# Substitutions in a minibinder against a bacterial aldolase

The target is a bacterial bifunctional 4-hydroxy-2-oxoglutarate aldolase/2-dehydro-3-deoxy-phosphogluconate aldolase.

Target sequence: MTMPSKKLANMVEGPAERISRTRERLLHDGVILCIRMGAGDPVLDKCEAAARGGLRTLEVTLTTPNALDIIGTLAQREEMLVGAGTVLSRQAVRSVARAGGKFVLSPVFDSAVCDEARRVGLLAIPGTGTPTEILAAHRAGASLVKVFPAGPLGGPAFLRAVRGPLPDVPLIPTSGPTSETIADYVAAGAVAVGVGAEVFPPNSTLDSIEQAARRVRDAMDRARA

The site is mostly helical and has two parts. Near the target's N-terminus, P4, L8, A9, M11 and V12 offer a nonpolar surface. Further along its chain, R90, R94, R98 and R119 form a basic patch that also includes A97 and V120. All structures and binding outcomes described here come from a prediction model rather than from experiment.

The starting design, a 63-residue minibinder: MTEEQREMRERAMERLQEKLEDYREAREDNEDDDDDDDADVIRFQLEDLIDLAEAFIEFLANV

In silico complex, binder last:
Amino acid sequence: MTMPSKKLANMVEGPAERISRTRERLLHDGVILCIRMGAGDPVLDKCEAAARGGLRTLEVTLTTPNALDIIGTLAQREEMLVGAGTVLSRQAVRSVARAGGKFVLSPVFDSAVCDEARRVGLLAIPGTGTPTEILAAHRAGASLVKVFPAGPLGGPAFLRAVRGPLPDVPLIPTSGPTSETIADYVAAGAVAVGVGAEVFPPNSTLDSIEQAARRVRDAMDRARA
Amino acid sequence: MTEEQREMRERAMERLQEKLEDYREAREDNEDDDDDDDADVIRFQLEDLIDLAEAFIEFLANV
């Protein structure tokens, strides 16, 4: 398929087909890397370093300066799956879609955000912290449900407890998983994990970012082996 | 034109018709231009239409 034909093929795909493909890619990778950075950070260089280490599913927070431009640049790379975090409105969902993002994460469950994501063909992963919120998001049609902040909520033990009564809800813990804890989260039933601070600590270098990303990549691969 | 190219042409025509209907619905549902979200929905649908039309024209030029 030539480049023009491939571009058209992507554009004729329906919203549900796009969401399903994004979901499959995200779960195959298993790790969502959260990019939350400030003014002056060399975000693209840091993302490239993390990708060299094996983390290629990227959530760029909308609080990161120039986030939509960054999403657009990263989304041009076929090896990367790029979406946005901290998505709190219908308009933000549309902006992410126009920039070329494929998924949206939110710290909360907002059905308006989830509905708009479905309409425009983006995978939505709403954030939850209680069994009531988890069930509500699932019933509203979220095919993946984020648990945030997973560490403070009890980590793997929280997931095990919730999965007893709610075994069919796919959960993605964020704000807790590290290369040292990923195995525990996977054993507790996590279908993917969100990581961030371990890869981008204060005063990190491109080499340290690549090495931390590799530790996370290896930990997930071992946990799922 | 190959069978795959003919199938792509048919899918693109159908998708374009669907996006035209979506745009018309967005215009009818959001006639008040003072609502920022309504204007953004209309702009989103129009930009989607244009992007698809341009990709389709390029495809046809290379058939």

From the binder's first helix, M8, R11, A12 and R15 meet the nonpolar surface. The second helix spans both parts: L52, F56 and F59 lie on the nonpolar side, while F44 sits in the basic patch, flanked by D37, D40, E47 and D51. Each trial is compared with the parent sequence, meaning the best design up to that point.

## Trial 1: R15Y/F44W/Q45E

R15Y/F44W/Q45E scores far below the parent sequence and yields no reliable complex. In the parent, R15 rests on the target's V12, Q45 grazes its R119, and F44 nestles among its R94, A97, R98 and V120. Tryptophan may be too large for that space, but any of the three substitutions could be responsible.

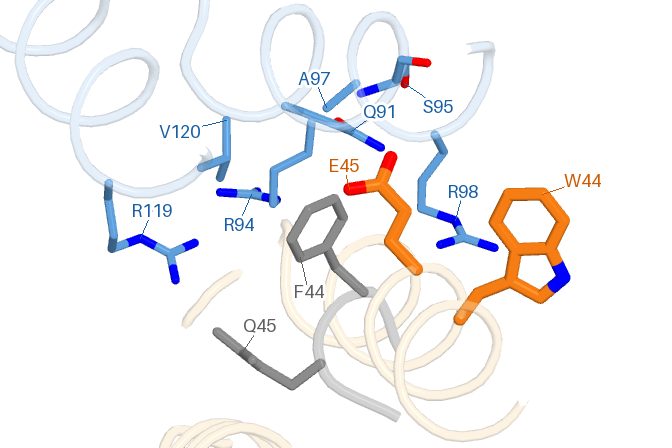
F44W/Q45E superimposed on the parent's pose near the target's R94, A97, R98, R119 and V120, with old side chains gray, new ones orange and target residues blue. Dashes in these pictures mark polar contacts in a single prediction; a bond that most other predictions lack is treated as absent in the text.

## Trial 2: R11F/D40N/E47D

R11F/D40N/E47D is a much poorer predicted binder, and its placement is uncertain. All three original residues form salt bridges, R11 with the target's E17, D40 with its R94 and E47 with its R98. Removing two charges and shortening the third side chain may cost too much electrostatic pairing at once.

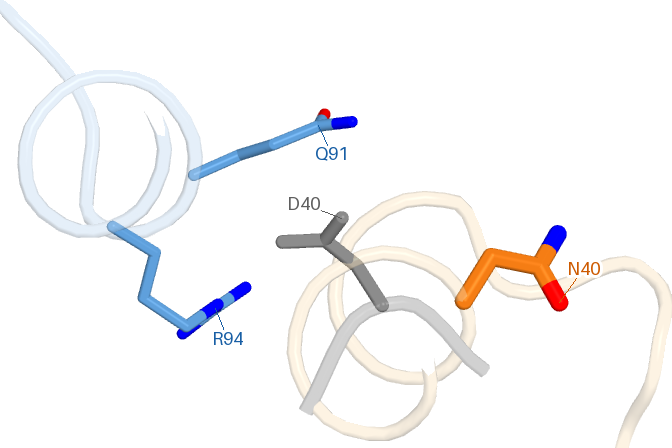
D40N overlaid on the parent's pose, beside the target's Q91 and R94.

## Trial 3: E47A

E47A scores level with the parent sequence and is not kept. The salt bridge to the target's R98 gives way to a marginal contact. That bridge appears dispensable, perhaps because the binder's D51 also pairs with R98.

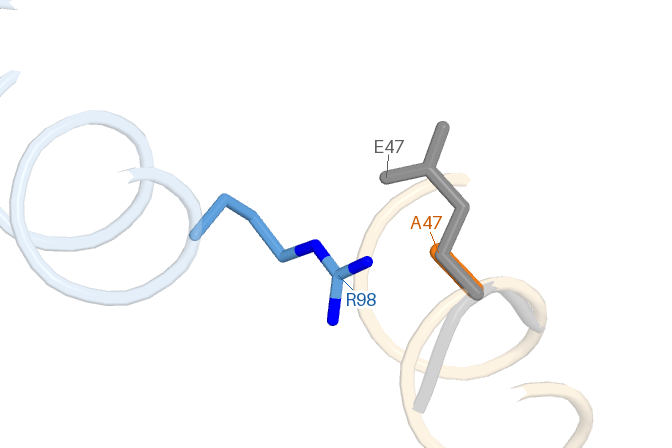
E47A and the target's R98.

## Trial 4: F56M

F56M scores far below the parent sequence, with no dependable binding geometry. F56 packs against the target's L8. Methionine is also hydrophobic, so the broad, rigid ring probably matters, either for covering L8 or for supporting the binder's own helices.

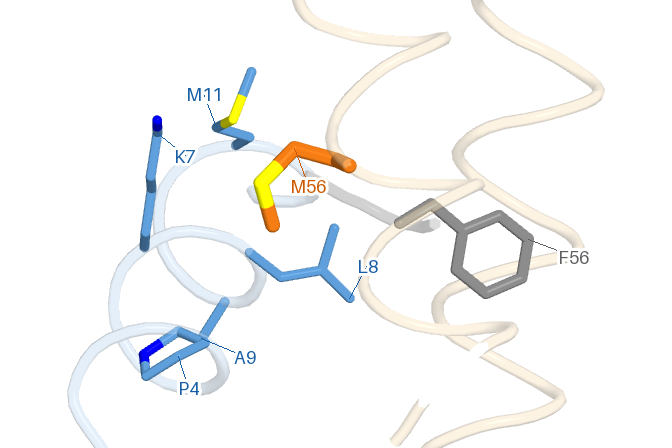
F56M placed on the parent's pose, near the target's P4, L8 and M11.

## Trial 5: F59Y

F59Y is about as good a predicted binder as the parent sequence, which stays in place. Tyrosine keeps the phenylalanine's packing on the target's S5 and L8, and the binder's N62 picks up the target's P4. There seems to be room for a hydroxyl, but no benefit from it.

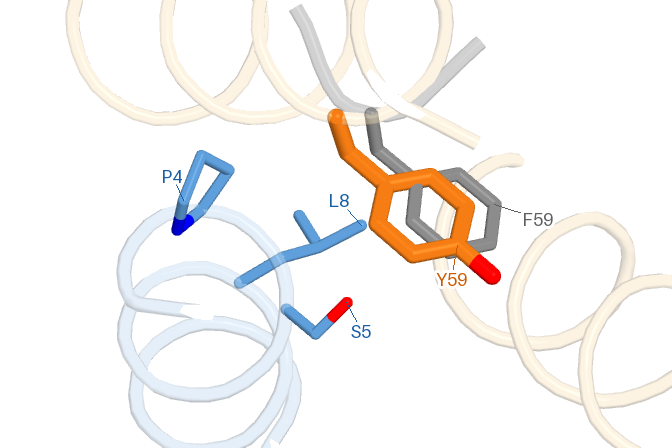
F59Y with the target's P4, S5 and L8.

## Trial 6: V41A/Q45W/D48E

V41A/Q45W/D48E scores far above the parent sequence and replaces it. A41 still packs on the target's R94, and the binder's D37 gains a backbone hydrogen bond to that arginine. Where Q45 only brushed the target's R119, W45 lies against its V120. E48, a methylene longer than aspartate, turns a glancing contact with the target's R98 into a salt bridge. Added nonpolar burial and better charge pairing are both plausible gains, though the trial cannot separate them.

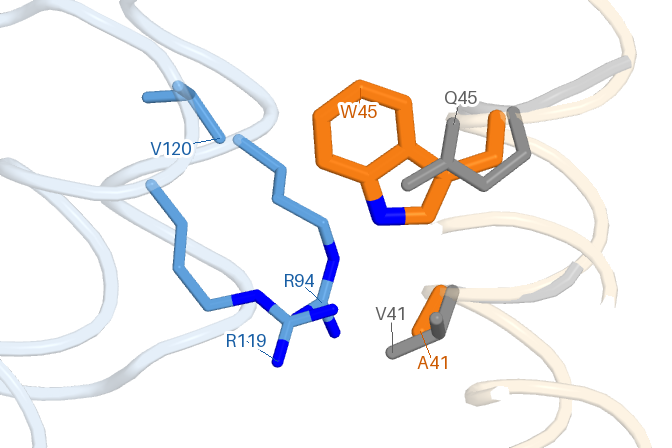
V41A/Q45W beside the target's R94, R119 and V120.

## Trial 7: A41S/A55P/F56Y

A41S/A55P/F56Y is a poorer predicted binder and is dropped. Serine largely gives up alanine's packing on the target's R94. P55 and Y56 both stay on the target's L8, and P55 adds its K7. The weaker contact at 41 may contribute, as may proline, which cannot donate a backbone hydrogen bond within the helix.

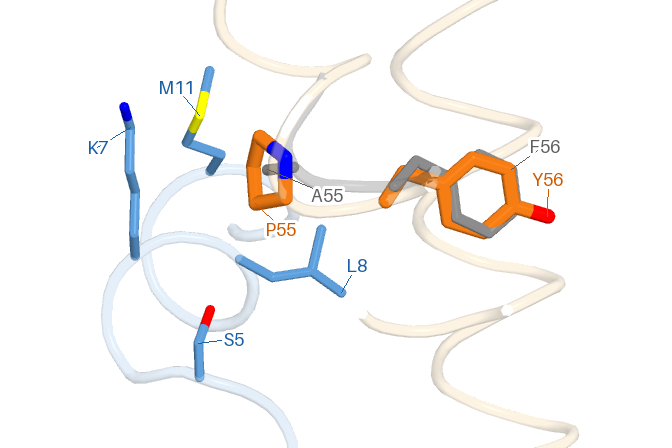
A55P/F56Y against the target's S5, K7, L8 and M11.

## Trial 8: E4A/D38N

E4A/D38N scores above the parent sequence and is carried forward. Neither position has a persistent target contact before or after, so the interface offers no explanation. One possibility is that removing two carboxylates eases repulsion within this very acidic binder.

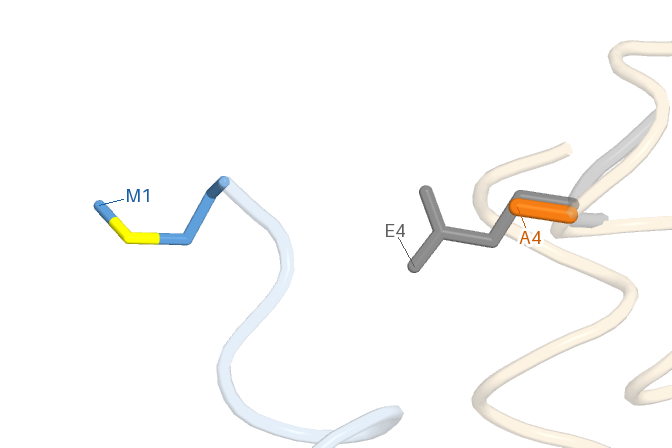
E4A and the target's M1.

## Trial 9: K19L

K19L is a better predicted binder and becomes the parent sequence. Neither lysine nor leucine holds a contact with the target here, but other binder residues shift. A55 now packs on the target's M11, while R15 loses a hydrogen bond to the backbone of the target's V12 and comes near its like-charged R18. The benefit is probably indirect, perhaps through how the binder's helices settle together.

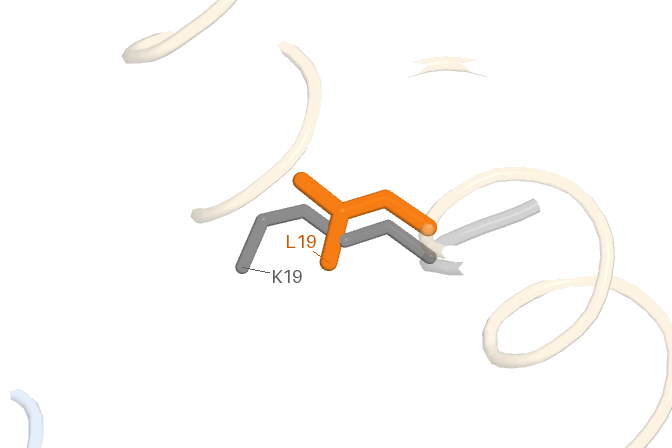
K19L, with no target residue near enough to show.

## Trial 10: R15H/D51L/N62D

R15H/D51L/N62D scores far below the parent sequence. H15 stays on the target's V12 without the nearby clash of charges with R18, and D62 gains a hydrogen bond to the target's T2. However, L51 trades a salt bridge with the target's R98 for a faint contact with its M11, and the binder's E48 loses R98 too. New bridges, from the binder's E25 to R119 and D40 to R98, evidently do not compensate. Disruption around R98 is a likely cause, though it is not isolated.

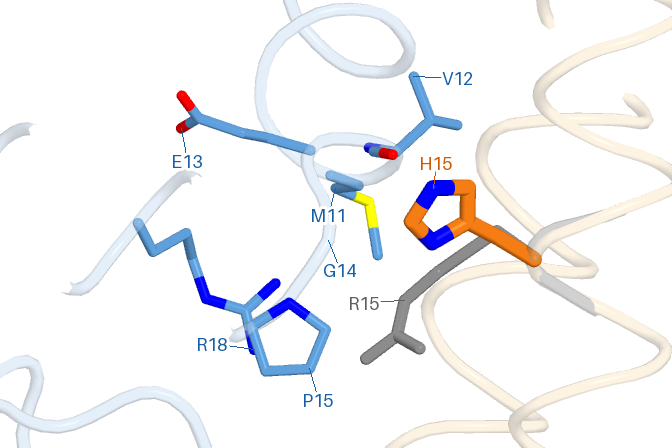
R15H near the target's V12, P15 and R18.

## Trial 11: D37W/A41E/W45Q

D37W/A41E/W45Q is a far poorer predicted binder. D37 had salt bridges to the target's R90 and R94 and a backbone hydrogen bond to R94, whereas tryptophan merely packs on R94. Q45 gives up W45's packing on the target's R119 and V120, and the binder's E48 loses its bridge to R98. E41 does pair with R119, but that seems a poor exchange.

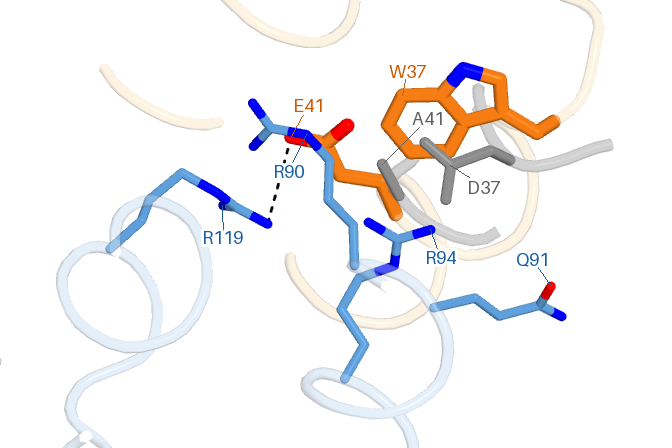
D37W/A41E among the target's R90, Q91, R94 and R119.

## Trial 12: R43G

R43G scores much the same as the parent sequence and is not adopted. Position 43 has no lasting target contact with either residue, and the binder's E47 gains some packing on the target's R98. Glycine usually destabilizes a helix, but no net cost shows here.

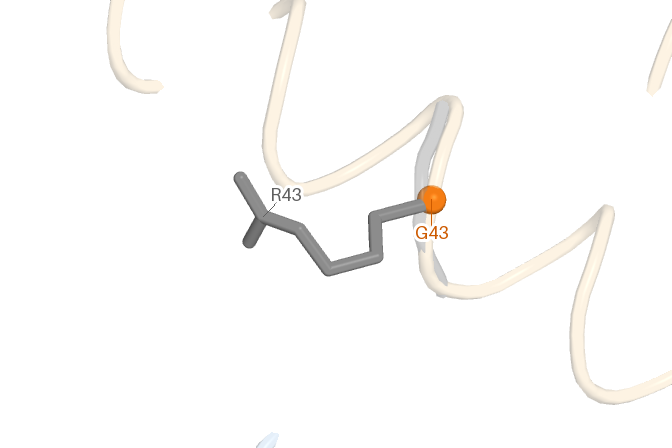
R43G, with no target residue within drawing range.

## Trial 13: A41V/E48A/E58D

A41V/E48A/E58D scores far below the parent sequence, and no trustworthy complex emerges. In the parent, A41 packs on the target's R94, E48 pairs with its R98, and E58 rests on its P4. The starting design accommodated V41, so losing the carboxylate at 48 is a natural suspect, although valine may fit less well now that W45 is present.

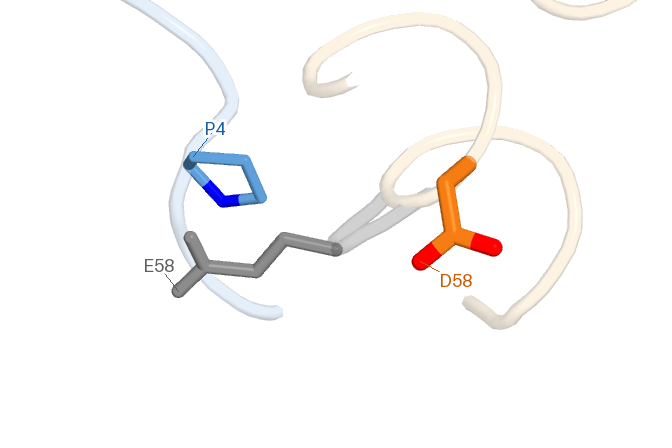
E58D superimposed on the parent's pose, next to the target's P4.

## Trial 14: E47K

E47K is a poorer predicted binder. Lysine makes no stable target contact, and the salt bridges to the target's R98 disappear from E48 and D51 as well as from position 47, with D40 pairing there instead. Since alanine was tolerated, the likely problem is the added positive charge, which could repel R98 or compete for the neighboring carboxylates.

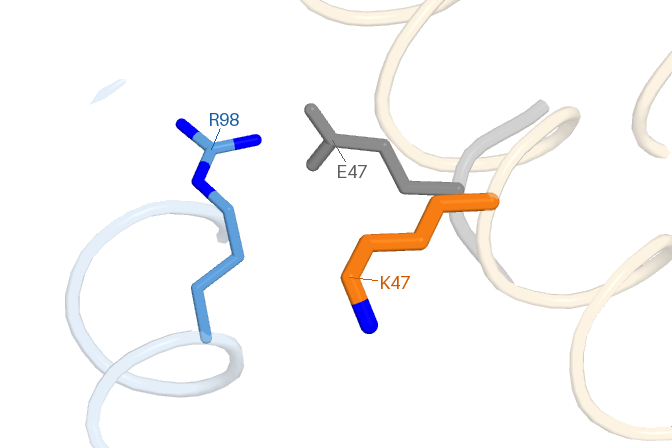
E47K beside the target's R98.

## Trial 15: D32P/A55I

D32P/A55I scores far below the parent sequence and cannot be placed on the target with confidence. D32 only skims the target's R90, while A55 sits against its M11. Branched isoleucine could crowd that contact, or proline could distort the binder's first helix.

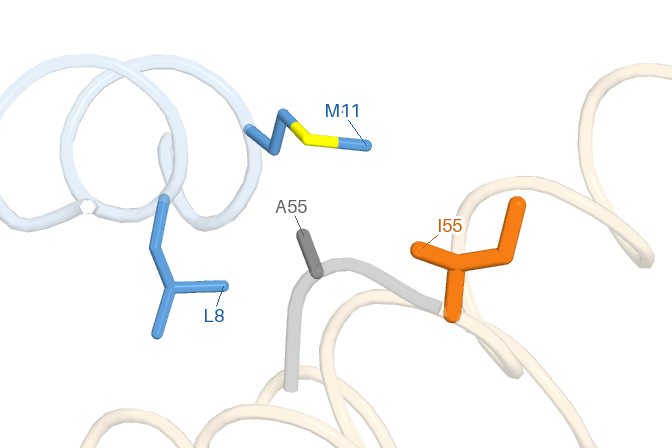
A55I overlaid on the parent's pose, near the target's L8 and M11.

## Trial 16: E21D/D32E/E58K

E21D/D32E/E58K scores on a par with the parent sequence, which is retained. Position 21 remains off the interface, E32 loses the slight contact with the target's R90, and K58 leaves its P4. The binder's D34 gains a bridge to R90, while R11 loses its bridge to the target's E17. These peripheral contacts appear to be minor or exchangeable.

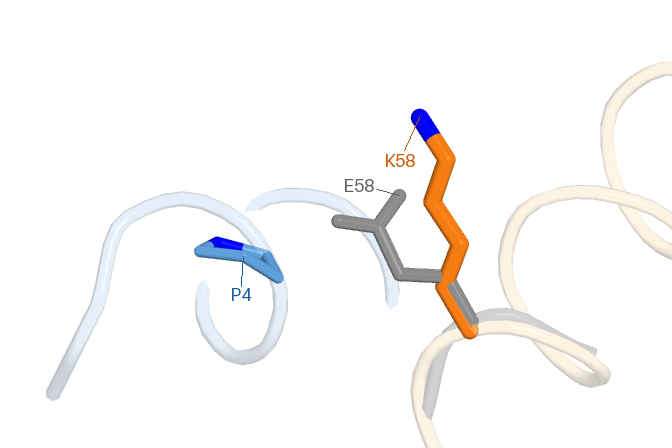
E58K and the target's P4.

## Trial 17: D22E/I42V/E47A

D22E/I42V/E47A is a better predicted binder and is kept. E22 just reaches the target's R119, position 42 stays clear of the target, and A47 gives up the salt bridge to its R98. E47A alone made no difference in an earlier parent, so the gain may come from the other substitutions or from having E48 available to R98. The contacts do not settle this.

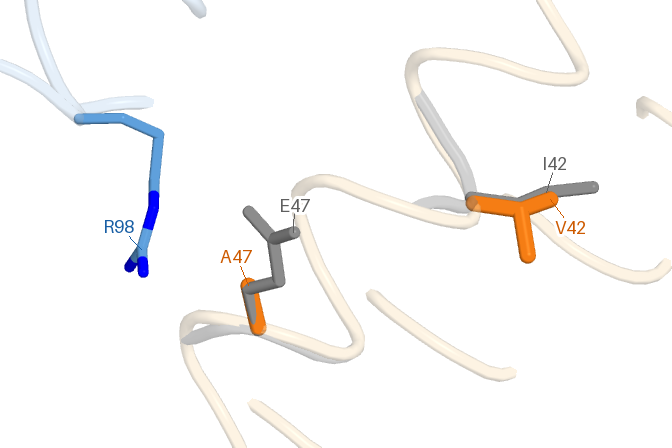
I42V/E47A with the target's R98.

## The final design

The trial 17 variant is the best overall, scoring far above the start with a confidently modelled interface. It carries E4A/K19L/D22E/D38N/V41A/I42V/Q45W/E47A/D48E.

Final sequence: MTEAQREMRERAMERLQELLEEYREAREDNEDDDDDDNADAVRFWLAELIDLAEAFIEFLANV

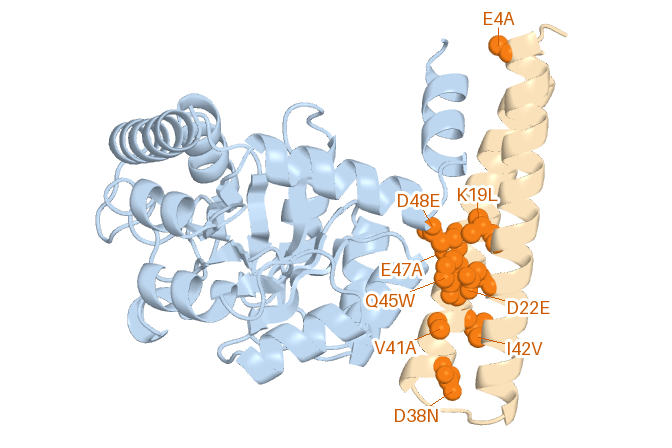
The whole final complex, with the target pale blue, the binder pale orange and side chains that differ from the start as orange spheres.

## What this target wants from a binder

At the basic patch, the predictions favor aromatic side chains flanked by carboxylates. The binder's F44 packs among the target's R94, A97, R98 and V120, and W45 covers R119 and V120. D37 and D40 pair with R94, and E48 and D51 with R98. Alanine suits position 41 and suffices at 47. Most of these preferences rest on combined substitutions.

At the nonpolar surface, the predictions favor hydrophobic cover: the binder's M8, A12, F56 and F59 on the target's L8, and L52 and A55 on its M11. Position 56 prefers phenylalanine to methionine, whereas 59 also accepts tyrosine. Away from the interface, leucine is favored over lysine at 19.

The clearest things to avoid are methionine at 56 and a positive charge at 47. Variants that remove the acid at 37, 40, 48 or 51, or put proline into a helix, also have poorer predicted binding, though always in combination with other changes.